# Mutating a minibinder against endoribonuclease YbeY

The target is endoribonuclease YbeY from an Alphaproteobacteria bacterium.

Target sequence: MRKKQNVYMSKKMLKFEIFVDVQDKRWEDNIAHLQALIESSKNALLEVVQNDVWFLNKPKNFSINLALSDDKTVHALNKEFRKIDKPTNVLSFANVDDEFFEAELEQEQDISLGDVIVAFETMASQAEELEVPFKDHFCHLCVHGMLHILGYDHMKDDERSEMEALEIAILKKLGIDNPYQE

Starting binder sequence: MSEEIWMELFRIFIELAKIIREEYRDVREDDDDDDDDKRERPKSLMFQRIALRYIYRELLKEILK

Here is the predicted structure of the unmutated complex.
Amino acid sequence: MRKKQNVYMSKKMLKFEIFVDVQDKRWEDNIAHLQALIESSKNALLEVVQNDVWFLNKPKNFSINLALSDDKTVHALNKEFRKIDKPTNVLSFANVDDEFFEAELEQEQDISLGDVIVAFETMASQAEELEVPFKDHFCHLCVHGMLHILGYDHMKDDERSEMEALEIAILKKLGIDNPYQE
Amino acid sequence: MSEEIWMELFRIFIELAKIIREEYRDVREDDDDDDDDKRERPKSLMFQRIALRYIYRELLKEILK
């Protein structure tokens, strides 16, 4: 019988922090208990995926930088680093795909996994258009961005189906309805 | 190093300078505080982190060519 001992030990020893940078006061105006919500989203994500992500069983201090920003900032990053001259709701700059990431894992105790940046105006407009609570759409975008940071992708149909299924499962733990219904 | 890479690095430095200038202007608008040693610039630190990783990645590609 395959033991869950390694899974349990990994979960207990996993050190994973979200460093939040609130760059626009409208985020705090629209979400009560913002820091607690982000922490809950992180914990729900890790509960679903931590044993499937190959590097998370390492005894390291992992972190993600989460910037709660605006369309102007996201547009500039998208243009400068993605060569896409238009806004988007969330950007993820994942470090795990870098060729030197494995060397970092061997040599460092503190491992930054990358940056997630969320655009307030585009996210708020989408929440209104989709007729979902602002809080629920925020959690979805954060989970989506963090899954990208961990190395998940949705460019191909099978990858998209896997990523959407993970998002649904994670959001369910947060009491949030499946965002891909209808 | 190719001319395209130098142009790309130059654009990154220009954008960083704009971000730093905007953050410095915002700090000075709160000058009636008694703190002359104003705090970190969150957007510029984020841009620096992303830019440094991007630059390192591009330089490594050139070295390994």

All structures and binding outcomes described here come from computation, and none has been measured.

1. Arg53Lys, in the binder's second helix, gives a far poorer predicted binder than the starting design, which serves as the parent until a variant improves on it. Arg53 forms salt bridges with target Asp98 and Glu104, hydrogen-bonds to target Asn95 and lies against target Phe100. With lysine, the binder can no longer be placed reliably. Lysine keeps the positive charge, so the site probably also needs arginine's flat guanidinium group, which can engage several partners at once.

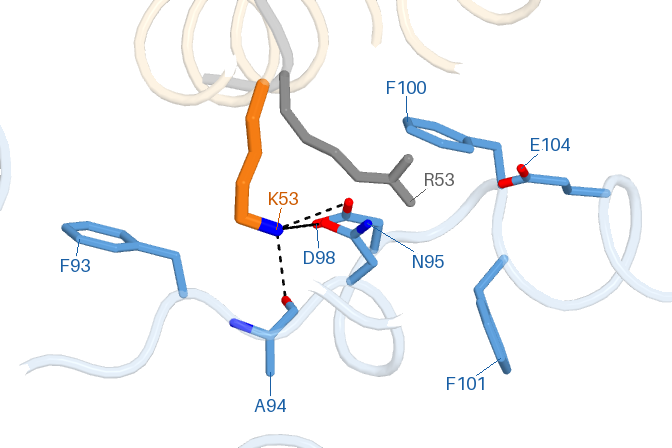
Arg53Lys is shown with the old side chain in gray, the new one in orange, and target residues, including Asn95, Asp98, Phe100 and Glu104, in blue. The close-ups each come from a single predicted structure, whose polar contacts are dashed; a bond that most other predictions lack is treated as absent in the text.

2. Combining Glu8Arg in the first helix with Arg53Met also makes a much poorer predicted binder. Binder Glu8 pairs with target Lys83 in the parent, and arginine reverses its charge, while methionine at 53 cannot form salt bridges. No dependable bound arrangement emerges. Losing Arg53 could be explanation enough, although the two effects cannot be separated.

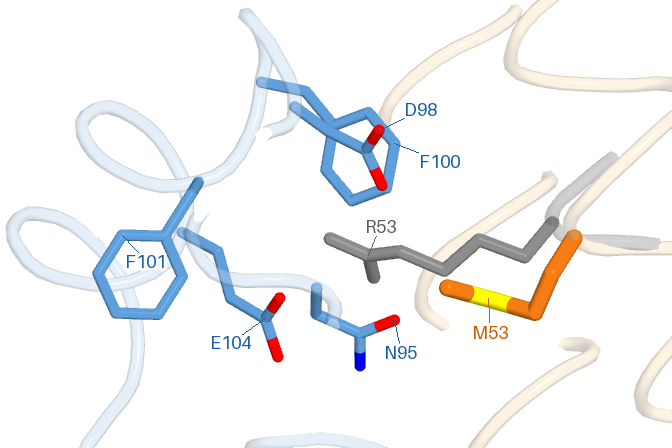
Arg53Met is shown among target Asn95, Asp98, Phe100 and Glu104.

3. The Ala51Gly variant, altered in the second helix, is a better predicted binder and becomes the parent. Alanine's methyl group rests on target Phe81, which glycine only grazes. Binder Ile12 and Phe47 also leave that ring, and binder Glu8 loses its salt bridge, while binder Phe10 gains contact with target Phe100, Ala103 and Glu104. Glycine usually destabilizes a helix, but here removing the methyl group may let the binder settle into a more favorable position.

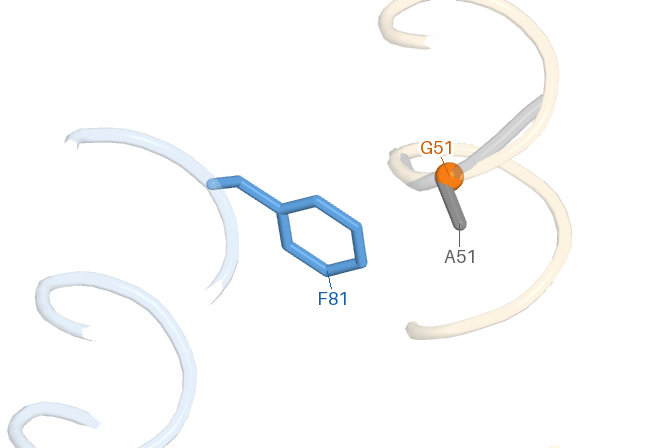
Ala51Gly is shown beside target Phe81.

4. Ile14Lys in the first helix and Met46Leu in the second together yield a poorer predicted binder, and neither is kept. Ile14 lies along target Glu104 and Glu108; lysine instead forms a salt bridge with the latter and a hydrogen bond to target Gln107. Leucine replaces methionine's light contacts with firmer ones to target Leu77, Asp115 and Ile117. Elsewhere, binder Lys18 loses its own bridge to target Glu108, and binder Glu3 approaches the like-charged target Glu106, so the new ion pair may bring little net benefit.

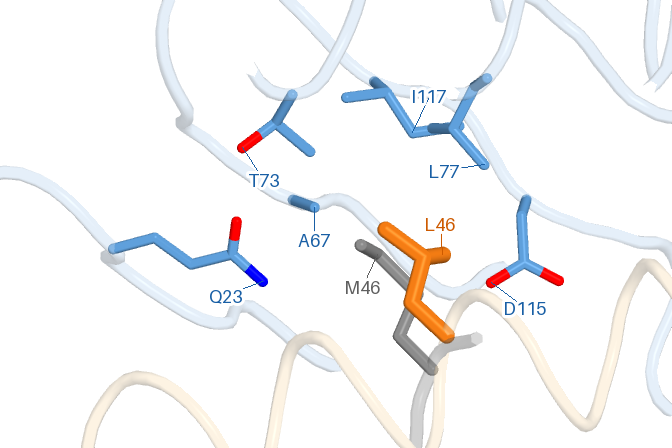
Met46Leu is shown with nearby target residues, including Leu77, Asp115 and Ile117.

5. With Met46Leu alone, the design is a far poorer predicted binder than the parent. Methionine brushes a broad patch made of target Gln23, Ala67, Thr73, Leu77, Asp115 and Ile117, and leucine presses on the last three. Binder Tyr54 gains contacts, but binder Phe47 parts from target Thr73. In this parent, the branched side chain may fit less easily than flexible methionine. The comparison with variant 4 also suggests that Ile14Lys softens the penalty there.

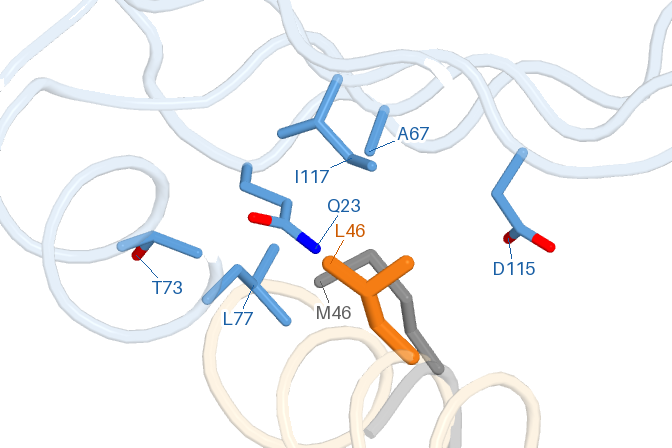
Met46Leu is shown facing target Gln23, Ala67, Thr73, Leu77, Asp115 and Ile117.

6. Met7Leu, near the start of the first helix, produces a much poorer predicted binder. Methionine makes only glancing contact with target Gln107, and leucine has no lasting partner on the target. Binder Arg57 meanwhile gains a hydrogen bond to the backbone of target Ala94. These small differences do not explain so large a decline.

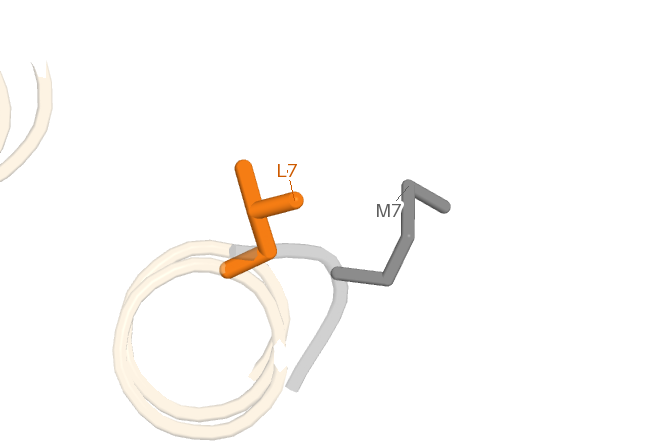
Met7Leu is shown with the old binder overlaid on the new pose and no target residue near enough to draw.

7. Phe10Leu, also in the first helix, leaves the design a poorer predicted binder. The phenylalanine ring spans target Phe100, Ala103, Glu104 and Gln107 along one helix, whereas leucine reaches only the first two. Binder Tyr54 picks up target Phe93, but binder Ile50 loses target Leu77. The breadth of the aromatic ring seems to matter as well as its hydrophobicity, and the parent keeps Phe10.

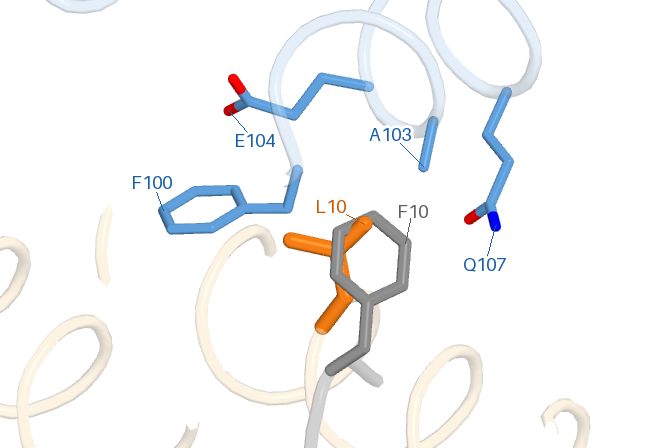
Phe10Leu is shown against target Phe100, Ala103, Glu104 and Gln107.

8. A far poorer predicted binder results from pairing Gly51Met with Tyr54Trp in the second helix. Both new side chains lean on target Phe81, which tyrosine already contacts and glycine scarcely reaches. Binder Met46 and Phe47 gain contacts too, but binder Phe10 and Ile14 lose target Glu104, and Ile14 also loses target Glu108. The added bulk may tilt the first helix away, roughly reversing the shift in variant 3, though neither mutation can be blamed individually.

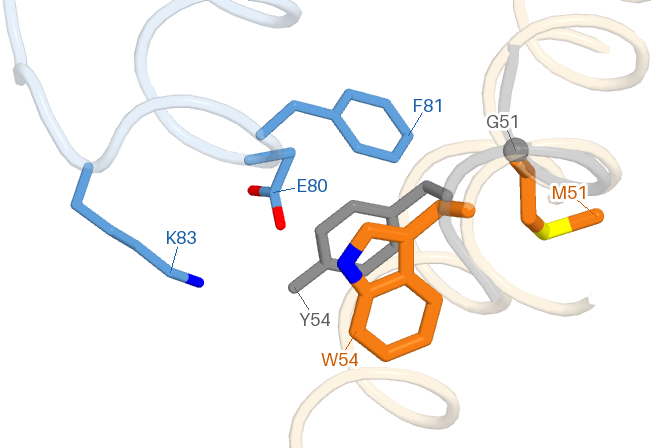
Gly51Met and Tyr54Trp are shown near target Glu80, Phe81 and Lys83.

9. The variant carrying Phe13Asn and Met46Asn is a much poorer predicted binder. In the parent, Phe13 on the first helix meets target Phe100, and Met46 skims the patch around target Leu77 and Ile117. With both asparagines, the model finds no convincing placement for the binder. Short polar amides are probably ill suited to these nonpolar partners, but each mutation's share is unknown.

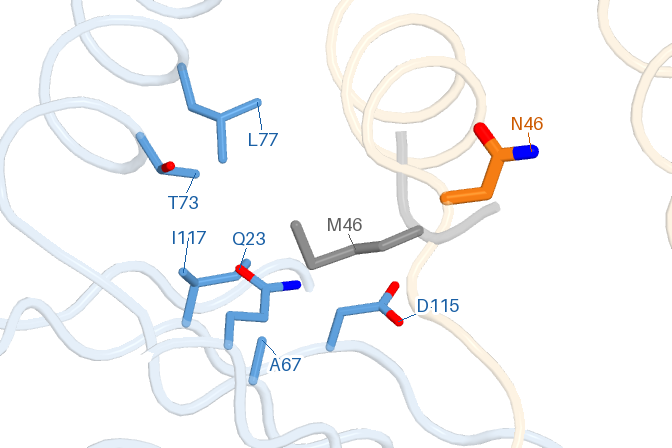
Met46Asn is shown with target residues including Ala67, Leu77 and Ile117.

10. Lys43Arg with Tyr54Phe, both in the second helix, gives a comparable predicted binder, and the parent stands. Arginine keeps lysine's contact with target Gln23 and adds hydrogen bonds to that residue's backbone and to target Thr73, plus a salt bridge with target Asp70. Phenylalanine sits on target Phe81 as tyrosine does, hinting that the hydroxyl is dispensable. Binder Ile50 loses target Leu77, which may offset the added polar contacts.

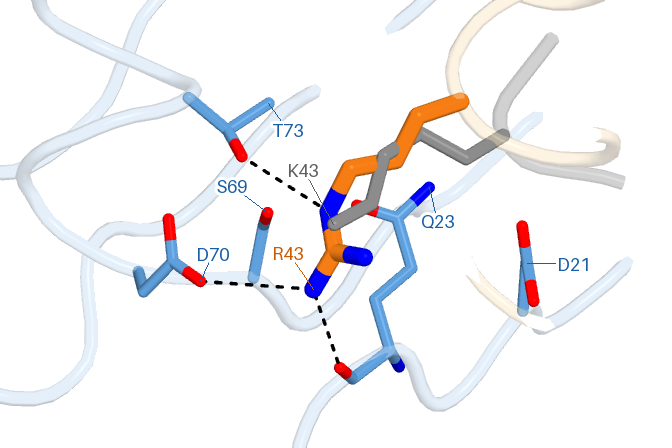
Lys43Arg is shown near target Gln23, Asp70 and Thr73.

11. Introducing Met7Arg and Pro42Arg makes a better predicted binder, and both pass into the new parent. Arg7 has no stable target contact, giving up methionine's faint one with target Gln107. In the second helix, Pro42 hardly reaches target Asp21, whereas Arg42 forms a salt bridge with it and hydrogen-bonds to the backbone of target Val22. The gain comes despite some lost packing by binder Phe10, Ile14 and Phe47. This new attachment to a target strand is the likeliest cause, perhaps helped by removing a proline from a helix, but neither mutation is tested alone.

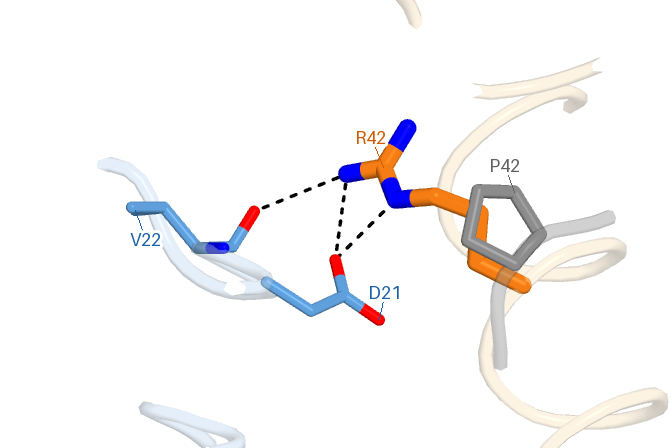
Pro42Arg is shown beside target Asp21 and Val22.

12. Arg28Lys, in the first helix, makes neither a better nor a poorer predicted binder and is not retained. Arginine rests against target Phe19, while lysine finds no consistent partner. That contact apparently contributes little. The same substitution is very costly at binder position 53, so how conservative a mutation is depends on its surroundings.

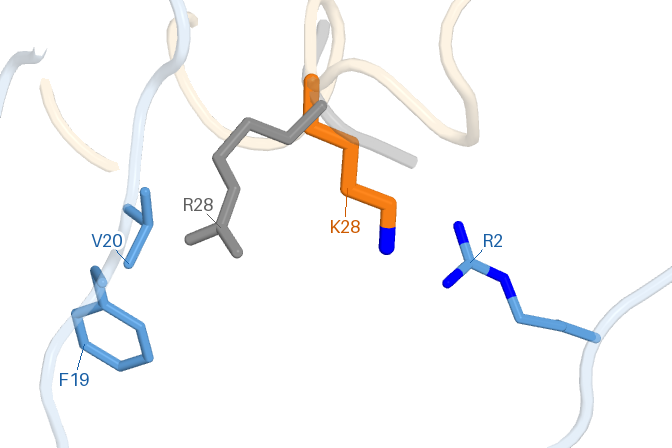
Arg28Lys is shown with target Arg2, Phe19 and Val20.

13. Together, Phe10Leu and Met46Leu give a poorer predicted binder. Leu10 touches target Phe100 and Ala103 but gives up the ring's contacts with target Glu104 and Gln107. Leu46 settles on target Ile117 in place of methionine's diffuse contacts. New interactions of binder Phe47 and Tyr54 around target Phe81 evidently do not compensate, in keeping with the earlier result for each mutation alone.

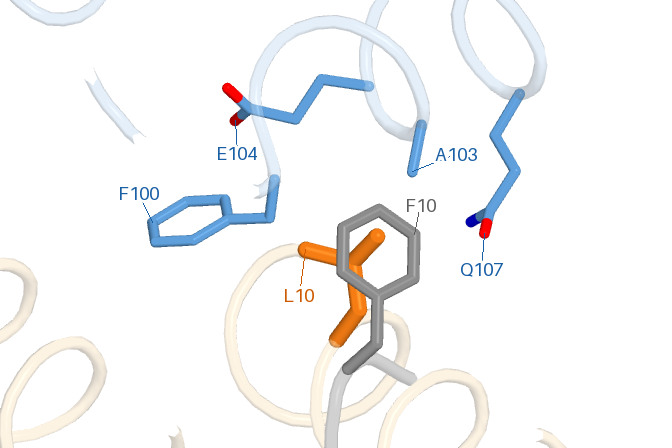
Phe10Leu is shown alongside target Phe100, Ala103, Glu104 and Gln107.

14. With Phe10Asn and Arg53Glu, the design becomes a far poorer predicted binder. Asn10 contacts only target Phe100, abandoning the ring's partners farther along that helix. Glu53 loses all of arginine's interactions and brings a negative charge close to target Asp115. Repulsion in this acidic region plausibly compounds the loss of the salt bridges and the aromatic ring.

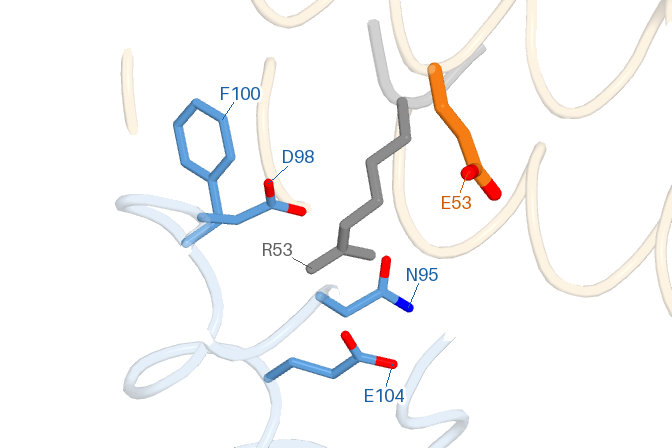
Arg53Glu is shown among target Asn95, Asp98, Phe100 and Glu104.

15. Asp26Glu in the first helix and Lys61Arg in the second leave predicted binding about unchanged, and neither is adopted. These positions make no persistent contact with the target before or after, and both mutations preserve charge. Binder Phe47 and Tyr54 gain contacts with target Phe81 and Phe93, respectively, without evident benefit.

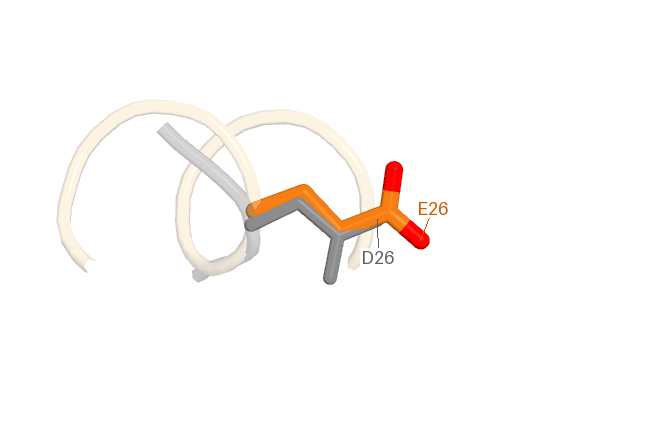
Asp26Glu is shown with no target residue close enough to draw.

16. Arg53Ala on its own creates a much poorer predicted binder. Alanine cannot maintain arginine's contacts with target Asn95, Asp98, Phe100 and Glu104, and binder Phe13 also loses its hold on target Phe100. Binder Met46 gains contact with target Ile117, to little avail. Because no opposing charge is introduced, the loss of the arginine's network appears sufficient to cause a large decline.

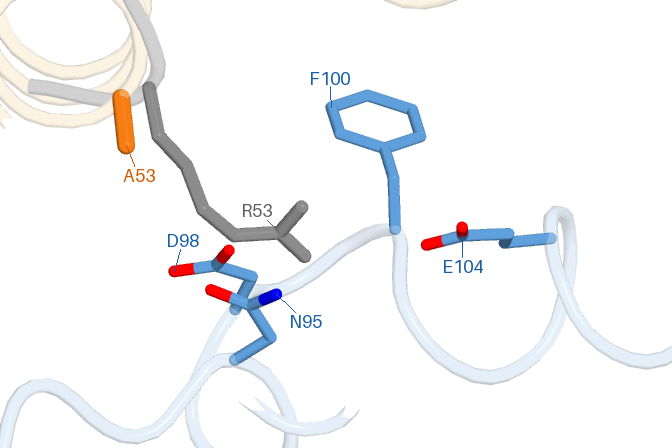
Arg53Ala is shown facing target Asn95, Asp98, Phe100 and Glu104.

17. Arg49Gln, in the second helix, yields a better predicted binder that takes over as the parent. Arginine lies against target Asn65 and forms a salt bridge with target Asp115; glutamine simply hydrogen-bonds to that aspartate. Elsewhere, binder Phe10, Arg28 and Phe47 gain contacts with target Phe100, Asp21 and Phe81, respectively. The shorter, neutral side chain may let both helices seat more closely, outweighing the lost ion pair.

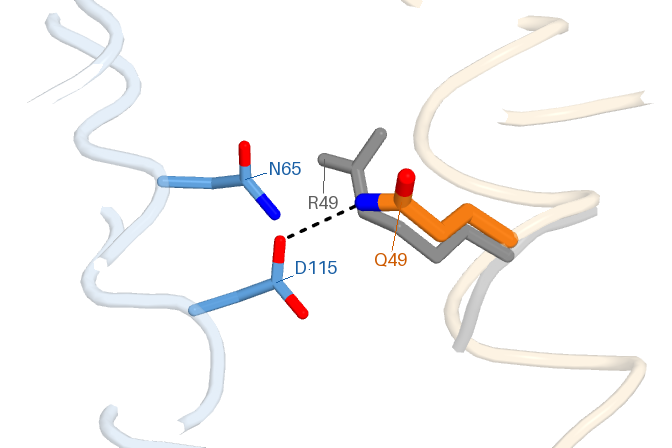
Arg49Gln is shown beside target Asn65 and Asp115.

18. Met46Leu, made in this parent, gives an about equally good predicted binder and is not carried forward. Methionine now rests on target Gln23, whereas leucine meets target Asp115, and binder Arg39 comes near the like-charged target Lys25. The large penalty of variant 5 is absent. Nearby binder Gln49 may leave more room for leucine than Arg49 does, but the two parents differ elsewhere too, and the contacts do not settle the reason.

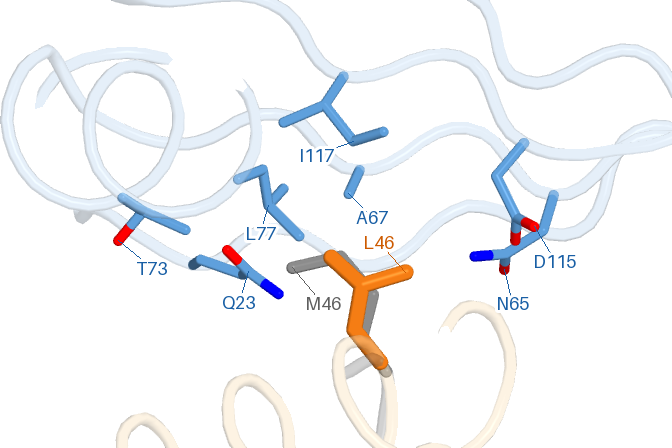
Met46Leu is shown with target residues including Gln23, Asn65 and Asp115.

The best design overall is variant 17, which carries Met7Arg, Pro42Arg, Arg49Gln and Ala51Gly. It is a far better predicted binder than the starting design, and its interface is modelled with confidence.

Final binder sequence: MSEEIWRELFRIFIELAKIIREEYRDVREDDDDDDDDKRERRKSLMFQQIGLRYIYRELLKEILK

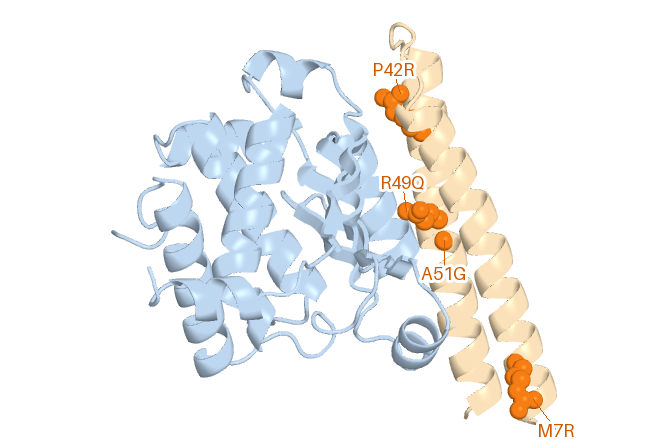
The final complex is shown with the target in pale blue, the binder in pale orange, and the side chains that differ from the start as orange spheres.

Against this target, the predictions most clearly favor arginine at binder position 53, where it engages target Asn95, Asp98, Phe100 and Glu104. Every variant that replaces it fares far worse, even with lysine. They also favor large nonpolar side chains around two target phenylalanines. Binder Phe10, Phe13, Tyr56 and Leu60 gather at target Phe100, with an aromatic ring preferred over leucine at 10. Binder Phe47, Ile50 and Tyr54 cover target Phe81. Apart from Phe10, these residues are not tested individually.

Smaller side chains are favored at two binder positions: glycine at 51, beside target Phe81, and glutamine at 49, as a hydrogen-bond partner for target Asp115. Arginine at 42, facing target Asp21, is favored at least in company with Arg7. The changes to avoid in the binder are combined bulk at 51 and 54, paired asparagines at 13 and 46, and leucine at 7. At 46, methionine is the safer choice, since leucine's predicted effect ranges from neutral to very harmful depending on the parent.